Interviewer: The target is glutaredoxin from Clostridiales Family XVII. Incertae Sedis.

Target sequence: MGEVVVATSPWCHTCPATIRQWKDLANQYGFTVREVDVGTLEGRELAVKLYIRSVPSTIINNQVVHVGVIDRQTALDLLKKHGIIAS

Starting minibinder: MSKREKLEELVELIEIIAVDYLRILRKTGKLSKKLAFRQLKIMERRLRKGLESMGFSKEEIKEGVRMFKEFIRENASPEEVEAAKPYLDQ

Here is the predicted structure of the unmutated complex.
């Protein structure tokens, strides 16, 4: 089962819509989305490990694959590239 | 990564979030001293708790908070700094 992790913050204006888009895609294509607030212990550890310097950031297989707002086609391309959904 | 480098990385992320937030408030007409004070204080509390949970000393945490405030002073616009002054002058 594929997983997309999105690093977010409560003060991030663009994060709610980005999360909604990923969740819509997850419901449509059958993968999981996990939101990680960078202010939590897990979020801070993830930010240090992966050098996250802005939110939202999209993580697949413990690697930052996209920084910032993402459109649907780019998200689909990333899902195919990283084996989350079939190409 | 050294403990010092980790401190700087963690503080830098929240510094950027804070300045971006103040900028958004200004651009949307919502910037006020009351709102800036409240939100920056919450950001500071979360920064302190995060640094505590990662094992930083009281002195390292105080330094992190000083870095956070100084970043806002140096990188936010004059209007944003003015709105943040009740918080910054604490």
């Amino acid at each position: 089962m594929g997983e997309v992790v999105v690093a977010t913050s409560p003060w991030c204006h663009t994060c709610p819509a980005t999360i909604r888009q990923w969740k819509d895609l997850a419901n449509q294509y059958g993968f999981t989305v996990r939101e990680v607030d960078v202010g939590t212990l897990e979020g801070r550890e993830l930010a240090v490990k992966l050098y996250i310097r802005s939110v939202p950031s999209t993580i697949i297989n413990n690697q930052v694959v996209h920084v910032g707002v993402i459109d649907r086609q780019t998200a689909l391309d990333l899902l195919k590239k990283h084996g989350i959904i079939a190409s | 990564m050294s403990k010092r480098e980790k401190l700087e990385e963690l503080v830098e992320l929240i510094e950027i979030i804070a300045v971006d937030y103040l900028r958004i408030l200004r651009k949307t007409g919502k910037l006020s001293k009351k709102l800036a004070f409240r939100q920056l204080k919450i950001m500071e509390r979360r920064l302190r708790k995060g640094l505590e949970s990662m094992g930083f000393s009281k002195e390292e945490i105080k330094e992190g908070v000083r870095m956070f405030k100084e970043f806002i002073r140096e990188n936010a616009s004059p209007e944003e700094v003015e709105a943040a002054k009740p918080y910054l002058d604490q």

All structures and binding effects discussed here are computed, not measured.

What do K6L and M43R do together in the binder?

Designer: They are predicted to be very harmful. In the starting design, K6 on helix 1 rests against target V48, and M43 on helix 2 against target W11. The variant has no reliable placement on the target, and this pairing cannot separate the two effects. The start remains the current lead.

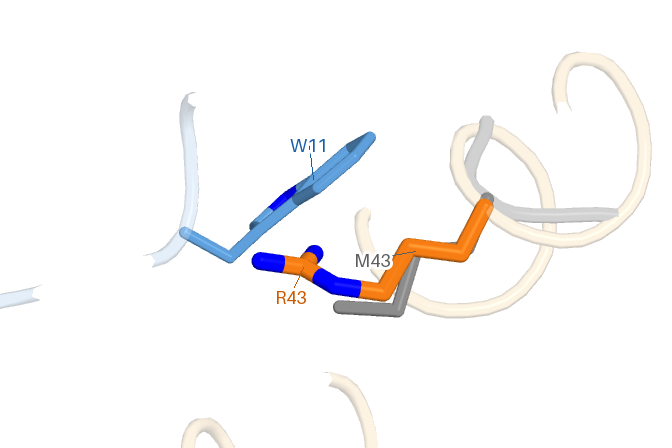
M43R beside target W11, overlaid on the earlier pose, with the old side chain gray, the new one orange and target residues blue. These views use one predicted model apiece and draw its polar contacts as dashes; the description keeps to bonds found in a majority of the models.

Interviewer: What about S53E, on helix 2?

Designer: The predicted effect is positive. Serine only grazes target L41, whereas the longer, negatively charged glutamate forms a salt bridge with target R44. That charge pairing probably explains the gain, and S53E joins the current lead.

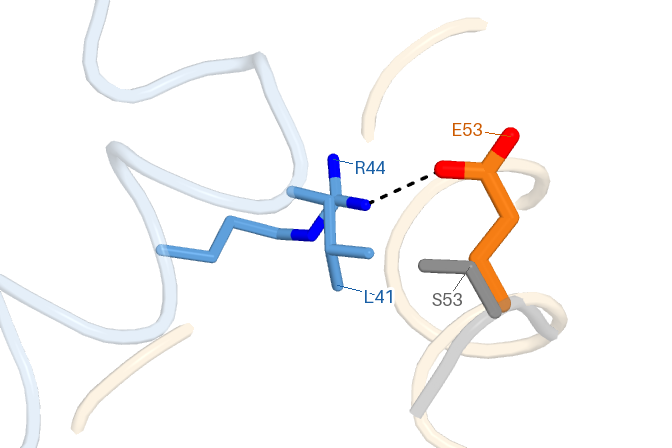
S53E with target L41 and R44.

Interviewer: And R46Q, on the same helix?

Designer: It is predicted to be very harmful. Binder R46 lies against target P10, W11 and G39 and pairs with D37. Glutamine keeps only W11 and G39, and despite some new contacts elsewhere, binder E53 and M54 lose target R44. This lead seems to depend on arginine's reach or charge.

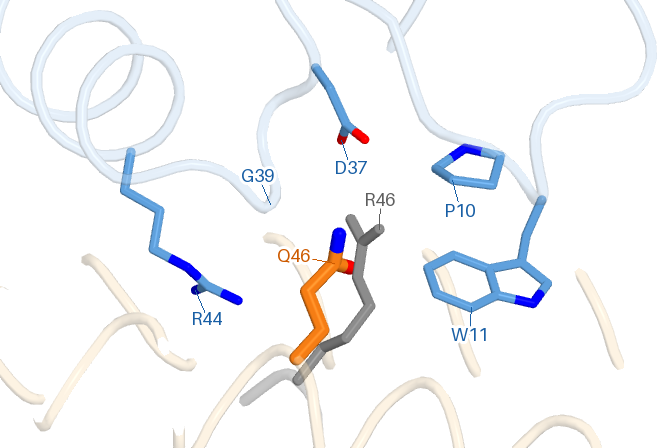
R46Q with target P10, W11, D37, G39 and R44.

Interviewer: How does M1I with Q39L fare?

Designer: The predicted effect is strongly negative. Binder M1, in a loop, normally touches target V48 and Y51, while Q39 on helix 2 hydrogen-bonds to target W11. Leucine's side chain cannot make that bond, but the variant's position is uncertain and either substitution could be responsible.

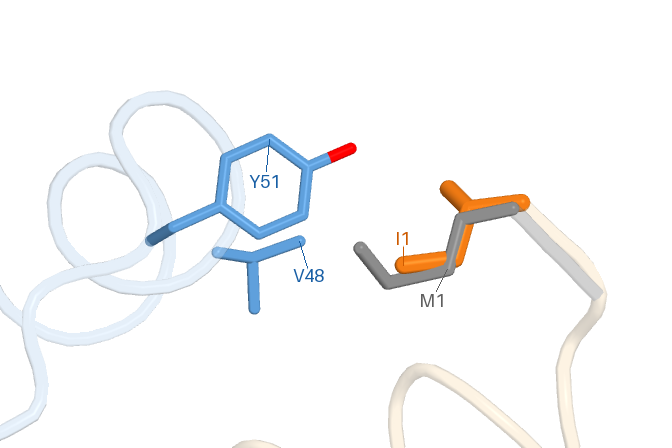
M1I overlaid on the earlier pose, with target V48 and Y51.

Interviewer: What about E12L on helix 1 with G50N on helix 2?

Designer: Together they are predicted to be harmless, with no real gain. L12 trades a salt bridge to target R53 for packing against it. Where glycine only brushes target R44, N50 rests against it and hydrogen-bonds to the target's G39 backbone. However, binder E53 and M54 lose R44, so gains and losses may cancel. Neither substitution is kept.

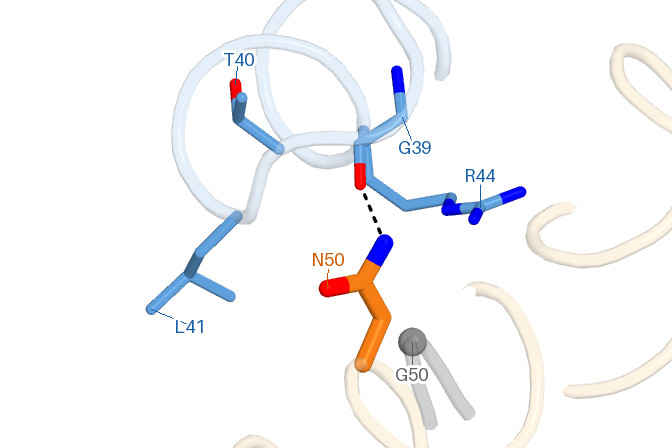
G50N with target G39, T40, L41 and R44.

Interviewer: And M43L alone?

Designer: That is predicted to be very harmful. Methionine sits against target W11, and with leucine no dependable complex emerges. Both are hydrophobic, so I infer that the site needs methionine's flexible, unbranched shape to fit against the ring.

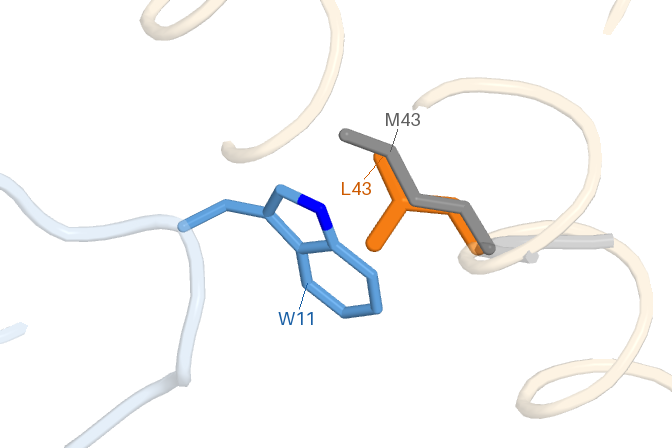
M43L overlaid on the earlier pose, with target W11.

Interviewer: What does E53I do?

Designer: Its predicted effect is strongly negative. Isoleucine gives up the salt bridge to target R44 and leans on target L41 instead. Hydrophobic contact appears a poor replacement here, although the E12L and G50N variant loses the same bridge without harm, so that loss may be only part of the reason.

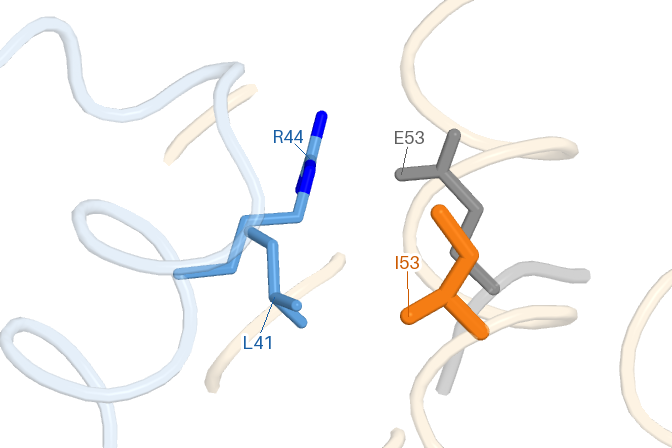
E53I with target L41 and R44.

Interviewer: How about Q39V?

Designer: Valine is predicted to be very harmful, leaving the binder without a clear position on the target. It is shorter than glutamine and has no polar side-chain group, which suggests that the hydrogen bond to target W11 matters.

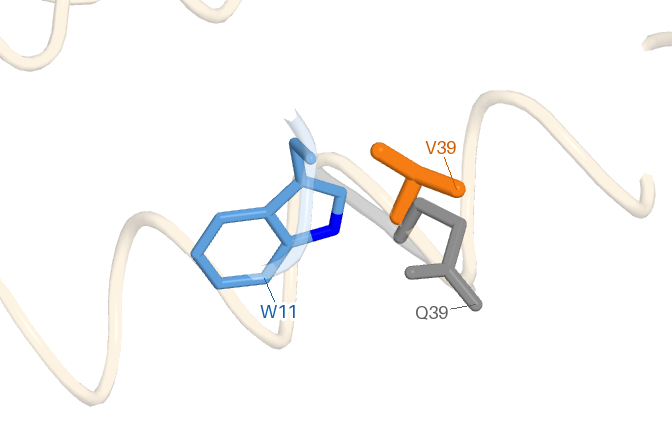
Q39V overlaid on the earlier pose, with target W11.

Interviewer: And E12N combined with I42W?

Designer: The predicted effect is strongly negative. In the current lead, E12 pairs with target R53, and I42 on helix 2 lies against target W11. Asparagine removes a charge and tryptophan might crowd W11, but there is no trustworthy model of the complex to distinguish those explanations.

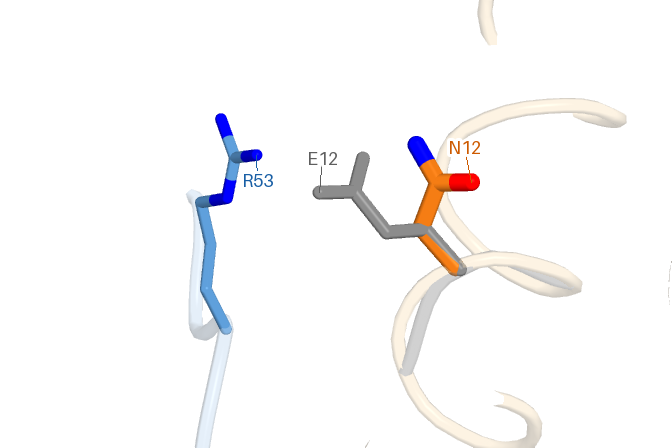
E12N overlaid on the earlier pose, with target R53.

Interviewer: What happens with K6L by itself?

Designer: Even alone, it is predicted to be very harmful. Lysine only skims target V48 in the current lead, yet the leucine variant cannot be placed reliably. So light a contact does not explain the result.

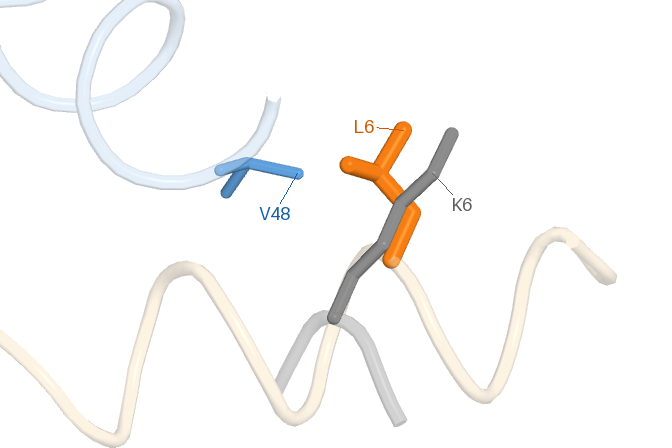
K6L with target V48.

Interviewer: What about R46Y?

Designer: Tyrosine has a strongly negative predicted effect, and no convincing bound arrangement appears. Its rigid, neutral ring probably cannot follow arginine's path along target P10, W11 and G39, and it cannot form the salt bridge to D37.

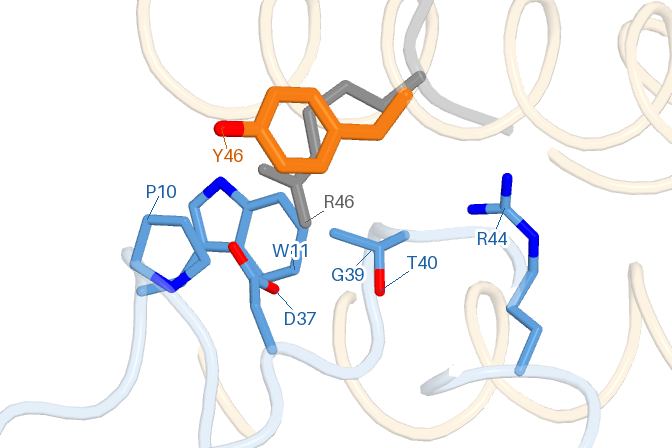
R46Y with target P10, W11, D37, G39, T40 and R44.

Interviewer: And Q39L together with R46W?

Designer: This pair is predicted to be very harmful, with the binding mode left unresolved. It removes both the amide that bonds to target W11 and the charge that pairs with target D37. Each position is sensitive alone in this lead, so either or both may contribute.

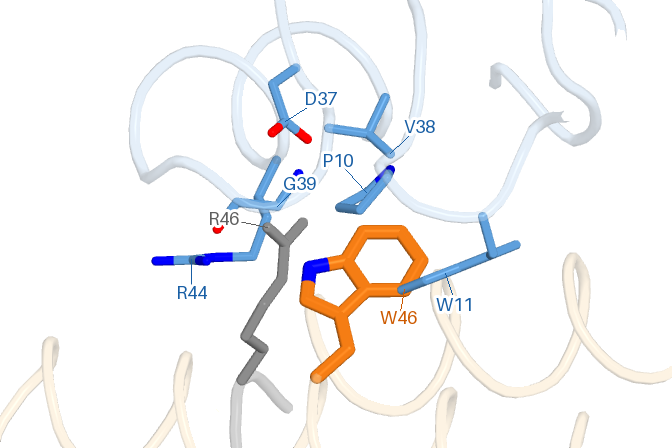
R46W with target P10, W11, D37, V38, G39 and R44.

Interviewer: How does E9D, on helix 1, fare?

Designer: The predicted effect is strongly negative. Glutamate makes only glancing contact with target A47, Y51, I52 and R53. The shorter aspartate gains a salt bridge to R53, while binder M54 loses target R44. These contacts do not readily explain so large a drop, but they show that an extra salt bridge guarantees nothing.

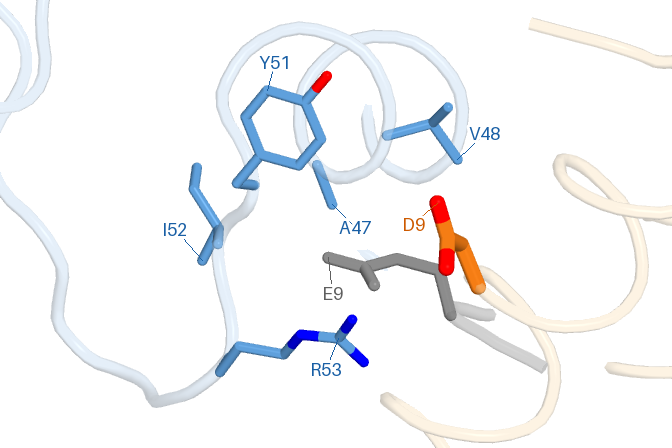
E9D with target A47, V48, Y51, I52 and R53.

Interviewer: What about I24H, farther along that helix?

Designer: It is predicted to be very helpful, and the current lead now carries it alongside S53E. Both side chains rest against target H13, so the contacts alone do not explain the gain. A flat, polar ring may suit the target's histidine better than a branched hydrocarbon does.

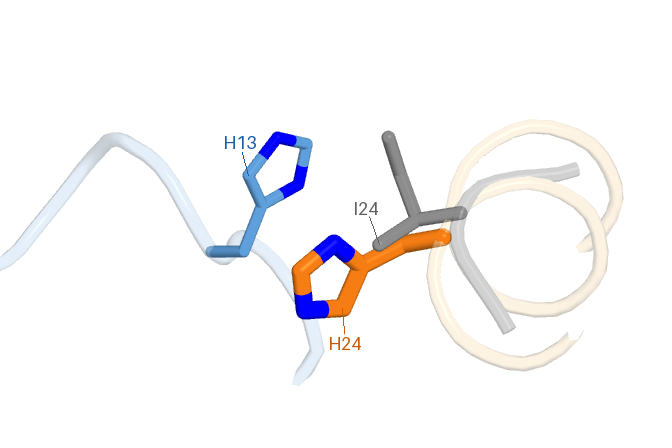
I24H with target H13.

Interviewer: What does R46L do in that lead?

Designer: Its predicted effect is negative, so arginine stays. Leucine keeps target W11 but loses P10, G39 and the bridge to D37, and binder M54 again loses target R44. The shorter side chain seems to do only part of arginine's job.

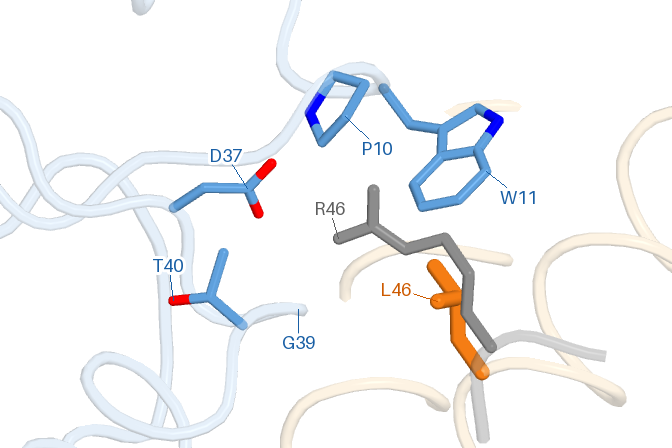
R46L with target P10, W11, D37, G39 and T40.

Interviewer: And E9L?

Designer: Leucine is predicted to be helpful. In this lead glutamate lies against target Y51, whereas leucine settles against target V48 and R53. Taken with the aspartate result, this suggests a patch that prefers nonpolar contact, which even arginine's carbon chain can offer. E9L is carried forward.

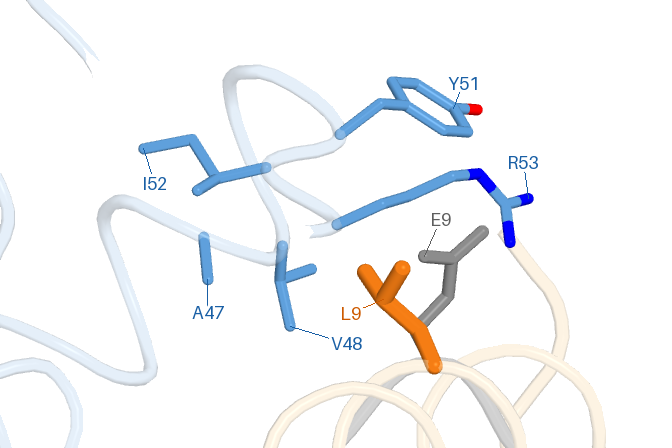
E9L with target A47, V48, Y51, I52 and R53.

Interviewer: What about I14D and I16N, both on helix 1?

Designer: Their predicted effect is positive, and both enter the current lead. I14 has no consistent target contact, but D14 forms a salt bridge with target R44. I16 scarcely reaches target R53, but N16 hydrogen-bonds to its backbone. Binder L9 also gains target A47 and Y51, while binder E53 loses its bridge to R44 and binder R46 loses target G39. Either new polar contact could help, and neither can be credited alone.

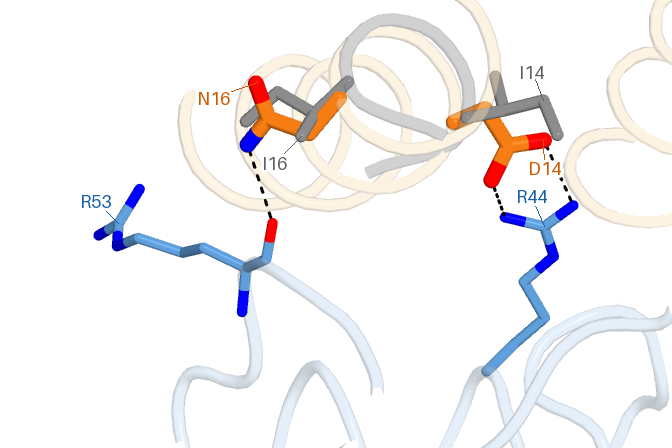
I14D and I16N with target R44 and R53.

Interviewer: And R46E?

Designer: It is predicted to be harmless but no better, so it is not kept. Glutamate loses the bridge to target D37 and the packing on P10 and W11, only brushing W11, G39 and R44. The contacts do not explain this tolerance. Perhaps the revised helix 1 makes the binder less dependent on position 46.

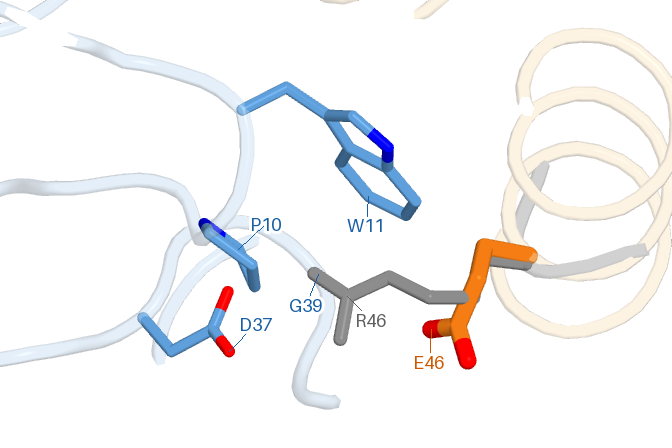
R46E with target P10, W11, D37 and G39.

Interviewer: Which design ranks best overall?

Designer: The one carrying E9L, I14D, I16N, I24H and S53E. It is predicted to be far better than the start, with a confidently modelled interface.

Its sequence: MSKREKLELLVELDENIAVDYLRHLRKTGKLSKKLAFRQLKIMERRLRKGLEEMGFSKEEIKEGVRMFKEFIRENASPEEVEAAKPYLDQ

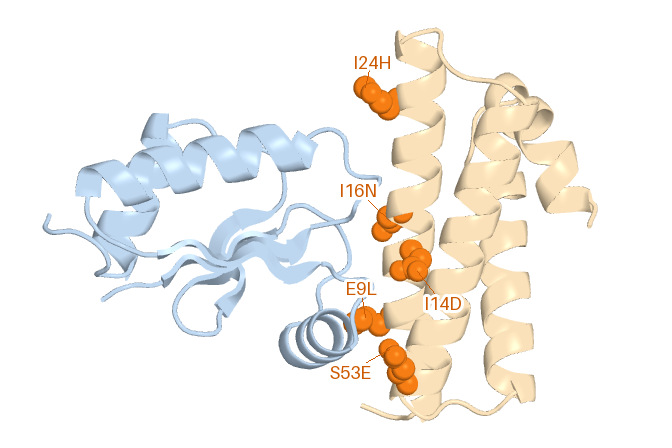
The whole final complex, with the target pale blue, the binder pale orange and side chains that differ from the start as orange spheres.

Interviewer: What does this target want from a binder?

Designer: The predictions favor surrounding the target's loop residue W11 with binder Y21, I42, a flexible methionine at 43 and a hydrogen-bonding glutamine at 39. Nearby, they strongly favor histidine at 24, facing target H13.

Along helix 1, they favor leucine at 9 against target A47, V48 and Y51. Binder L10, L13 and I17 extend that hydrophobic face, though no variant tests them. Polar partners complete it: aspartate at 14 for target R44 and asparagine at 16 for the target's R53 backbone, favored as a pair. On helix 2, glutamate at 53 is predicted to help before D14 arrives, but its bridge is absent afterward.

Arginine remains the safest choice at binder position 46, opposite target D37, although glutamate is tolerated in the best design. The predictions argue against glutamine, tyrosine or leucine there, at least in earlier leads. They also disfavor leucine at 6 or 43, aspartate at 9, valine at 39 and isoleucine at 53.